Client: The target is a ferrous iron transporter FeoA-like domain-containing protein from Bacillota.

Target sequence: MENQNTLNKIKSNNYVEVINLDVNGDMRRRFLDLGIIKGTRIKILYRSPLGDPRAYLIRGAVIAIRDEEAEHIYVQSINKEMN

Starting minibinder: SEELAAVLWVAFLLEELLEELGIEFSEEELGGVSPAELRGIKTPAAAARFARRHGEAGARKAAAALLKKLREQSDETYDRILTRTFSRVFRALQ

Predicted structure:
């Protein structure tokens, strides 16, 4: 069974791996520049008090991503710590 | 600990807005939370004391005011301040 979802739908404190990006143009280029590419591992951290944006740990840096941006990043779960 | 993260987030964002942009808030603008009380919050222990007094709802009201002001800034300033704020909360909870 494929455990594929968009980044914004993953519960906090979980780890995922990027499968692909569902965007083109400047947003895709920005994600690639941030190191968000196939195989990149991301830890979901926490949401702002209002629920959006959300913080992620990506290649050692904390990055804030809005849900409307994160919904274009397809991921799969990658660690047994959360099973 | 989401409550502690929320309180720290508000306190650090208030500080970032003041330090980088010179923006100050009144207690009324923050929904009844004193700016001076928020400025004193540097640690999870201080955040816990705030949470006992104001609850998570108090943090959310203050956050709404702060984020509204931040969204009025350029995209670059918004991203920089938000990233710094989230990073400071992450570090404070380590």
């Amino acid at each position: 069974m494929e455990n594929q979802n968009t980044l914004n739908k993953i519960k906090s404190n979980n780890y995922v791996e990027v499968i692909n990006l569902d965007v083109n143009g400047d947003m895709r280029r920005r994600f690639l520049d941030l190191g968000i590419i196939k195989g990149t591992r991301i830890k979901i951290l926490y949401r702002s008090p209002l629920g959006d944006p959300r913080a992620y740990l990506i290649r050692g840096a904390v990055i804030a991503i809005r849900d409307e941006e994160a919904e274009h990043i397809y991921v799969q779960s990658i660690n047994k710590e959360m099973n | 600990s989401e409550e502690l993260a929320a309180v720290l987030w508000v306190a650090f964002l208030l500080e970032e807005l003041l330090e980088e942009l010179g923006i100050e808030f009144s207690e009324e603008e923050l929904g009844g939370v004193s700016p001076a009380e928020l400025r004193g919050i540097k640690t999870p222990a201080a955040a816990a004391r705030f949470a006992r007094r104001h609850g998570e709802a108090g943090a959310r009201k203050a956050a709404a005011a702060l984020l509204k002001k931040l969204r009025e800034q350029s995209d670059e300033t918004y991203d920089r301040i938000l990233t710094r704020t989230f990073s400071r909360v992450f570090r404070a909870l380590q």

Consultant: All structures here are computed, so every effect on binding is a prediction rather than a measurement.

Client: The first candidate is L82A, in the binder's fifth helix, where Leu82 rests against the target's Pro53. What happens?

Consultant: It is predicted to boost binding greatly and becomes the working design. Ala82 only grazes target Pro53 and Ala64, but binder Tyr78 now meets Pro53 and binder Asp75 forms a salt bridge with target Arg66. A close approach between positive charges, binder Arg71 and target Arg66, also disappears. The smaller side chain probably lets the helix settle more favorably.

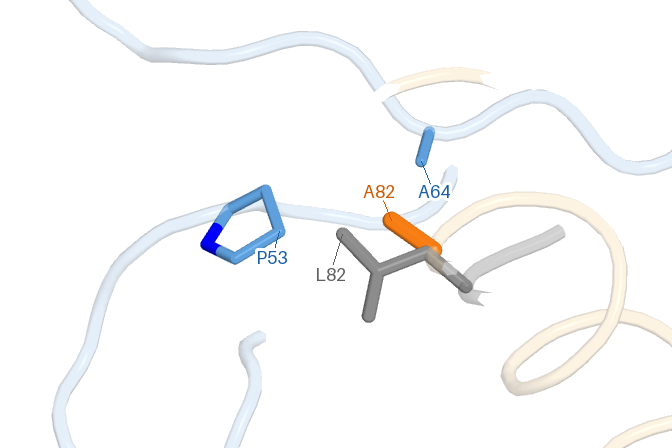
L82A is shown with the old side chain in gray, the new one in orange, and target Pro53 and Ala64 in blue. Each close-up shows one of several predicted models, with close polar atoms joined by dashes; the text follows the consensus of the predictions, so the two can differ.

Client: On the same helix, Asp79 forms salt bridges with target Arg30 and Arg66, near the target's similarly charged Glu69. What about D79T?

Consultant: That is a predicted loss, so aspartate stays. Thr79 touches and hydrogen-bonds to Arg30, but both bridges vanish. Threonine's branched shape may suit this helical site poorly, so charge need not be the whole explanation.

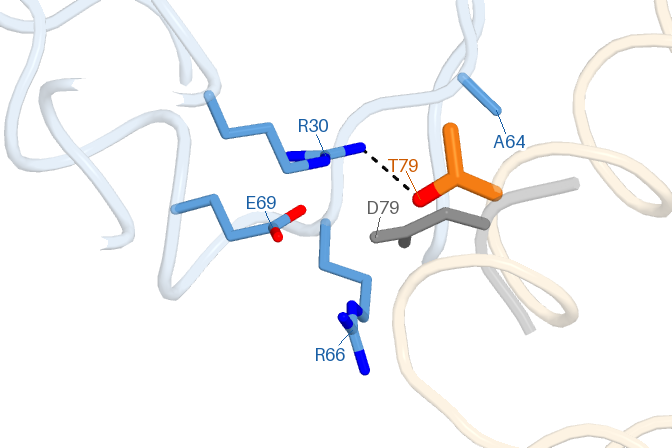
D79T is shown with target Arg30, Ala64, Arg66 and Glu69.

Client: Val10, in the binder's first helix, just brushes target Pro49. How does V10L fare?

Consultant: Predicted binding is about the same, and valine stays. Leu10 sits against Pro49, but binder Phe86 loses a backbone hydrogen bond to target Tyr46, so gains and losses may cancel.

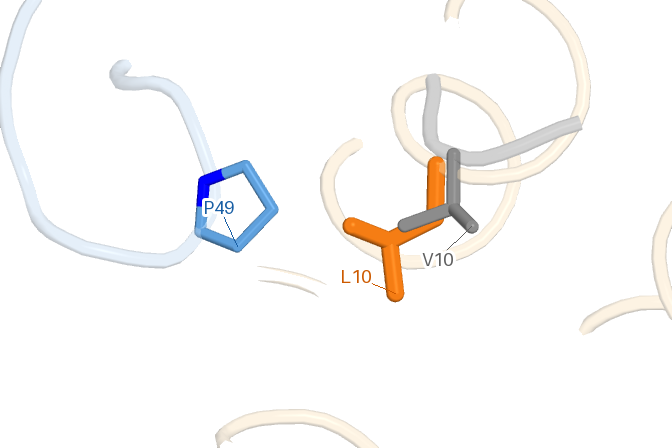
V10L appears beside target Pro49.

Client: And A64L, in the binder's fourth helix, where alanine hardly reaches target Leu50?

Consultant: It comes out level and is not kept. Leu64 does reach Leu50, and the same Phe86 hydrogen bond is lost. More hydrophobic contact here seems to bring no net benefit.

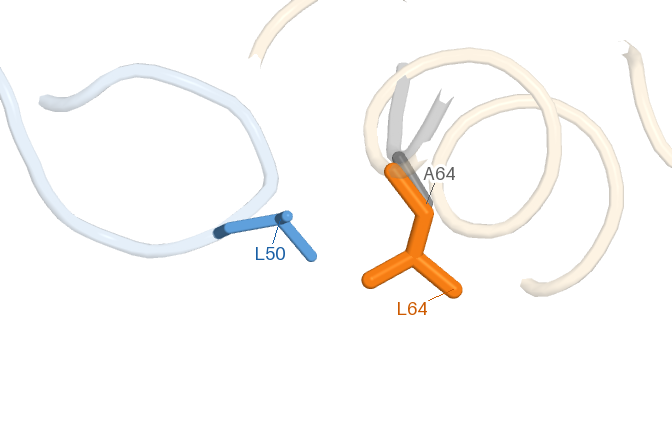
A64L appears beside target Leu50.

Client: What about D75Y with S87G, both in helix five? Asp75 pairs with target Arg66, while Ser87 skims target Val62.

Consultant: The prediction hardly moves, so neither is adopted. Tyr75 lies against Arg66 and hydrogen-bonds to target Glu68, perhaps making up for the salt bridge, while Gly87 still only skims Val62. Their separate effects are unresolved.

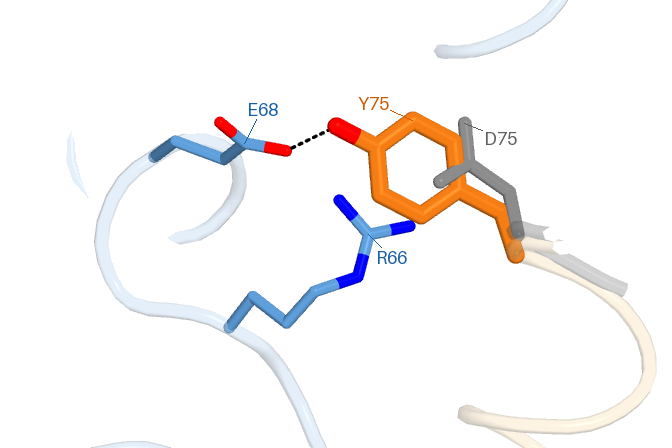
D75Y is shown with target Arg66 and Glu68.

Client: Does S87A alone matter, given serine's marginal contact with target Val62?

Consultant: Predicted binding is essentially unchanged, and serine remains. Alanine's contact is just as faint, suggesting that the hydroxyl contributes little.

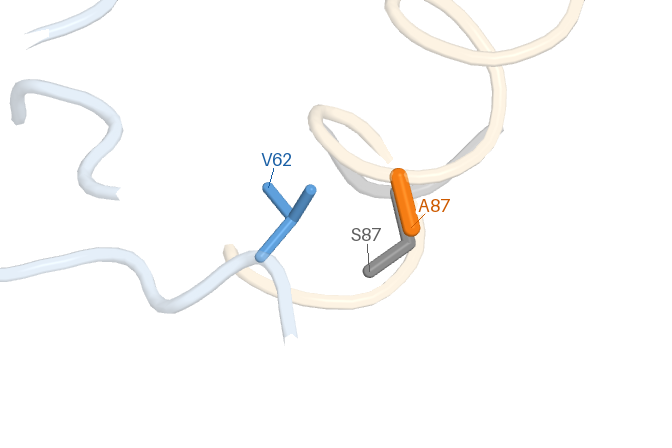
S87A is drawn next to target Val62.

Client: Ala63, in the binder's fourth helix, sits against Pro49 in a target loop. What does A63I do?

Consultant: It is predicted to diminish binding sharply and is dropped. Ile63 touches both Pro49 and the target's Leu50, so a shortage of contacts is not the explanation. Its bulk may keep the helix from seating comfortably against the loop.

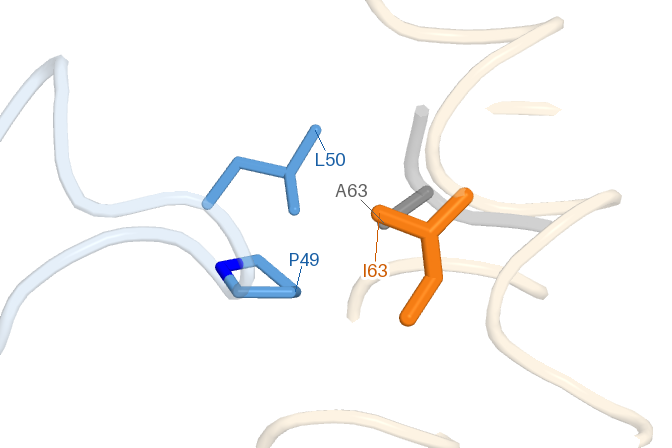
A63I is shown with target Pro49 and Leu50.

Client: One turn along that helix, Leu67 leans on target Leu50. How about L67F?

Consultant: It ties with the working design in the prediction, so leucine stays. Phe67 spreads across target Leu50, Asp52 and Pro53, while binder Phe86 loses its backbone hydrogen bond. The broader footprint apparently adds little overall.

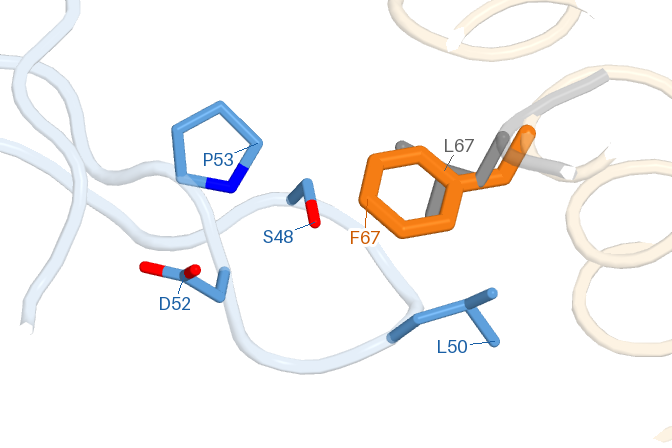
L67F is shown with target Ser48, Leu50, Asp52 and Pro53.

Client: Phe90, in helix five, contacts the target's strand residues Leu45 and Val62 and makes a backbone hydrogen bond to its Tyr46. What follows from F90L?

Consultant: There is no clear predicted change, and it is set aside. Leu90 gives up Leu45 and the hydrogen bond but lies against Tyr46 and Val62, which may be an even trade.

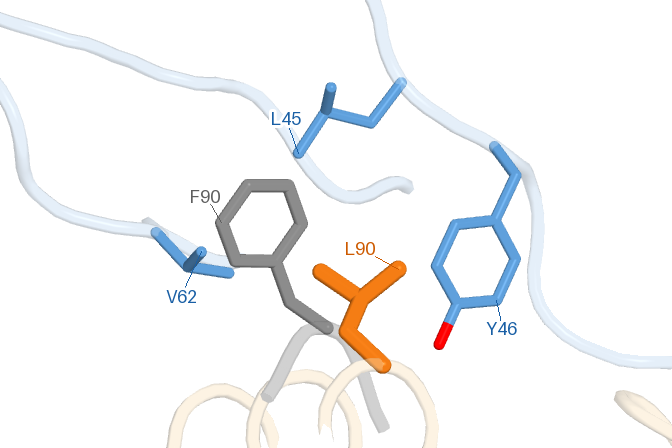
F90L appears with target Leu45, Tyr46 and Val62.

Client: And F90H, replacing that same phenylalanine?

Consultant: This candidate comes out ahead in the prediction and becomes the working design. His90 touches target Leu45, Tyr46 and Val62 and hydrogen-bonds to Tyr46. Binder Ala5 and Leu93 also gather against that tyrosine, although binder Phe86 loses its backbone bond to it. Histidine plausibly suits the site by combining a flat ring for packing with polar atoms for hydrogen bonding.

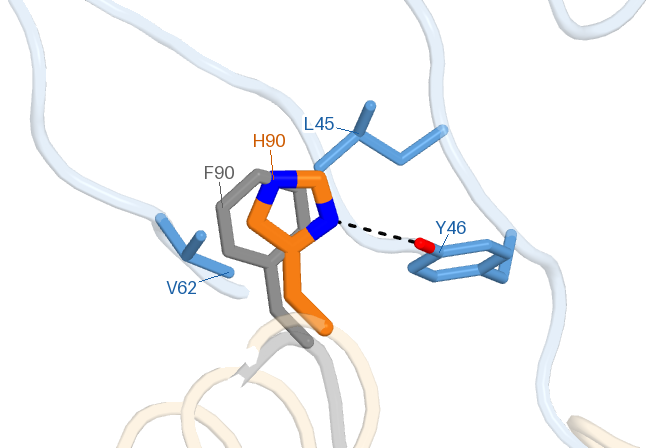
F90H appears with target Leu45, Tyr46 and Val62.

Client: Leu18, in the binder's first helix, has no lasting contact with the target. What does L18E do?

Consultant: Predicted binding holds steady, and leucine is retained. Glu18 does not engage the target either, which probably explains why the added charge matters so little.

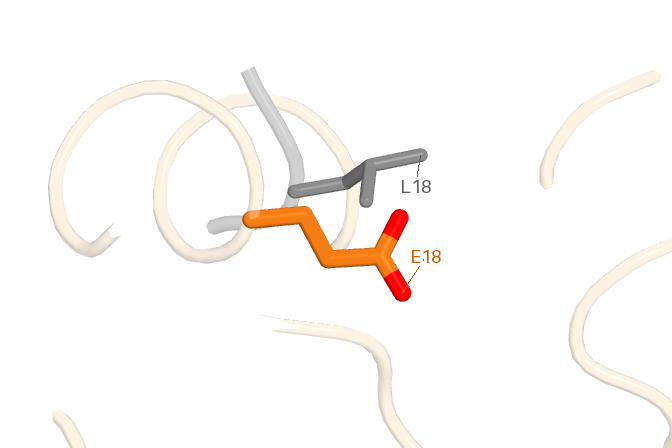
L18E is shown with no target residue near enough to draw.

Client: Suppose R52K comes with A63L. Binder Arg52, in helix three, makes no stable target contact, and Ala63 rests on target Pro49.

Consultant: The pair is predicted to bind much more weakly and is discarded. Lys52 stays out of the interface, while Leu63 meets target Pro49 and Leu50. Binder Asp79 loses its bridge to target Arg66, and binder His90 leaves target Leu45. Given A63I, bulk at position 63 is the likelier cause, though this candidate does not isolate it.

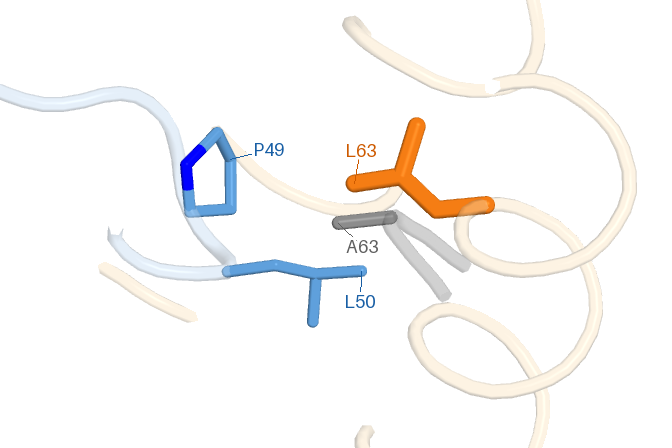
A63L is drawn with target Pro49 and Leu50.

Client: What about W9F with A59V? Trp9, in helix one, lies against target Ser48 and Pro49, while Ala59, in helix four, has no persistent target contact.

Consultant: Together they give a predicted gain, and both enter the working design. Phe9 keeps the same partners and Val59 gains none, so the contacts do not explain the result, and neither mutation can take sole credit.

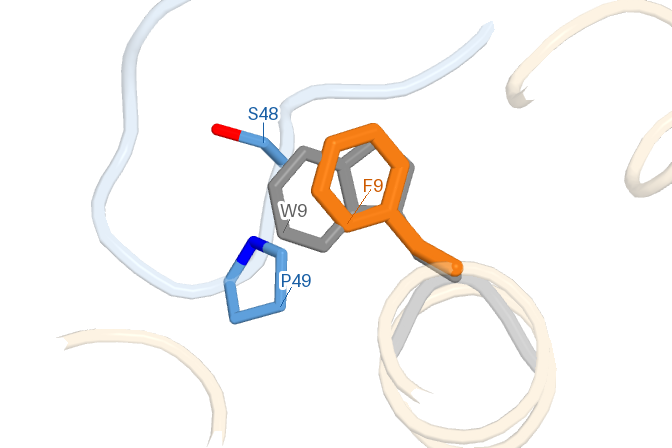
W9F is drawn with target Ser48 and Pro49.

Client: How does A63W fare, replacing the alanine against target Pro49?

Consultant: It comes out far behind in the prediction, so alanine stays. Trp63 reaches target Ser48, Pro49 and Leu50, but binder Leu67 shifts from Leu50 to target Pro53, which binder Tyr78 no longer touches. All three larger residues at position 63 accompany large losses, suggesting there is room only for a small one.

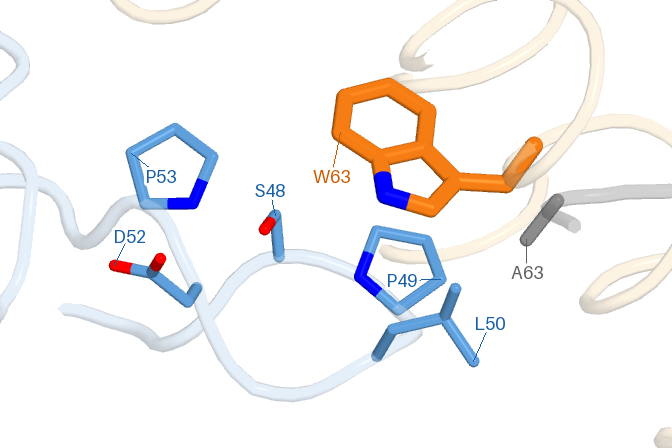
A63W is shown with target Ser48, Pro49, Leu50, Asp52 and Pro53.

Client: And A6E with H90E? Ala6, in helix one, touches target Pro49. His90 contacts target Leu45, Tyr46 and Val62, with a hydrogen bond to the tyrosine.

Consultant: They are predicted to diminish binding, and neither is kept. Glu6 still touches Pro49. Glu90 retains a hydrogen bond to Tyr46 but loses Leu45, and binder Leu93 parts from Tyr46. A hydrogen bond without the ring may be insufficient, although the new charge at position 6 could also be responsible.

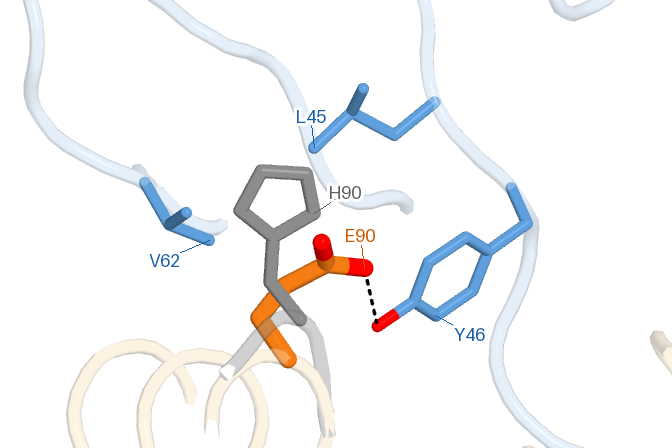
H90E appears with target Leu45, Tyr46 and Val62.

Client: Binder Asp75 has its salt bridge to target Arg66. What happens with D75A?

Consultant: The predicted effect is neutral, and aspartate remains. Ala75 scarcely reaches Arg66, so this bridge looks dispensable, in keeping with the candidate containing D75Y.

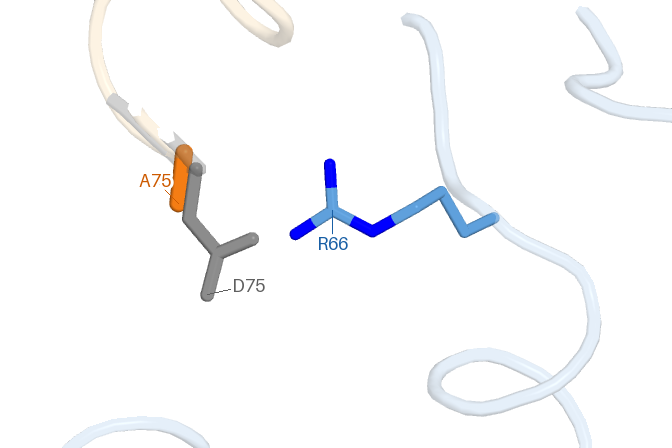
D75A is drawn beside target Arg66.

Client: What about A64V with D79N? Binder Ala64 grazes target Leu50, and binder Asp79 bridges target Arg30 and Arg66, close to target Glu69.

Consultant: The pair comes out about even in the prediction and is not carried forward. Val64 meets Leu50, while Asn79 rests against Arg30 without the bridges or the repulsion from Glu69. Asparagine may preserve aspartate's shape better than threonine does, or valine may mask a loss.

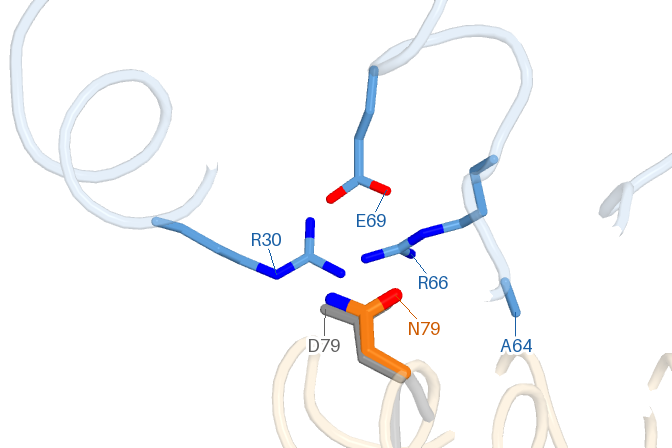
D79N is shown with target Arg30, Ala64, Arg66 and Glu69.

Client: Thr83, in helix five, hydrogen-bonds to the backbone of target Ala64. How does T83S compare?

Consultant: Predicted binding is much the same, so threonine stays. Ser83 makes the same bond, suggesting that threonine's extra methyl group matters little.

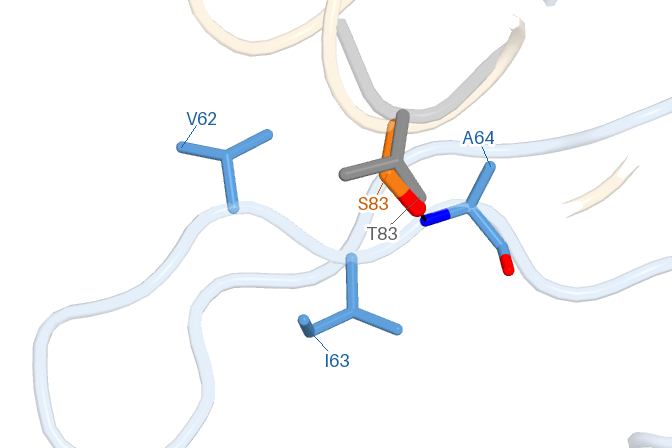
T83S is shown with target Val62, Ile63 and Ala64.

Client: Which design is best overall?

Consultant: The working design carrying W9F, A59V, L82A and F90H. It is predicted to bind far more tightly than the start, and its interface is modelled with confidence.

Final sequence: SEELAAVLFVAFLLEELLEELGIEFSEEELGGVSPAELRGIKTPAAAARFARRHGEAGVRKAAAALLKKLREQSDETYDRIATRTFSRVHRALQ

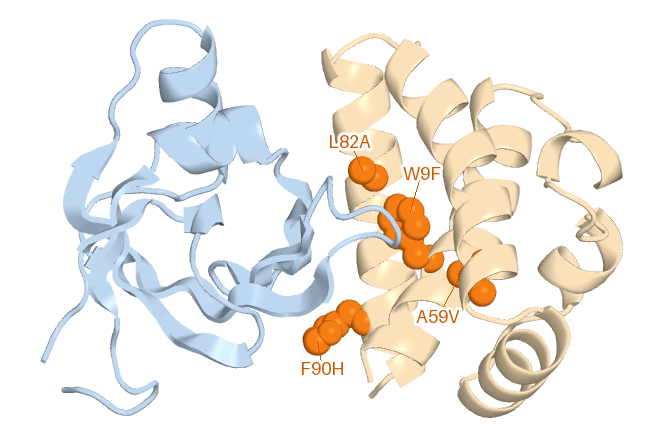
The final complex shows the target in pale blue and the binder in pale orange, with side chains that differ from the start as orange spheres.

Client: What does this target want from a binder?

Consultant: The predictions favor an interface carried largely by the binder's fifth helix, with a small alanine at 82 and a hydrogen-bonding ring, histidine, at 90. Binder Ala5, Phe86, Val89, His90 and Leu93 surround target Tyr46. Phe86 also spans the neighboring strands and loop, though no candidate tests its replacement. Either hydroxyl side chain serves at binder position 83. Binder Asp79 suits target Arg30 and Arg66, with asparagine tolerated alongside A64V, while the charge at binder position 75 appears optional.

Against the target loop bearing Pro49 and Leu50, the predictions favor alanine at binder position 63 and phenylalanine at 9, the latter supported only together with Val59. Larger hydrophobic residues at binder positions 10, 64 and 67 add contacts without a predicted gain. The changes to avoid are bulk at 63 above all, a return to leucine at 82, threonine at 79, and glutamates at 6 and 90 together.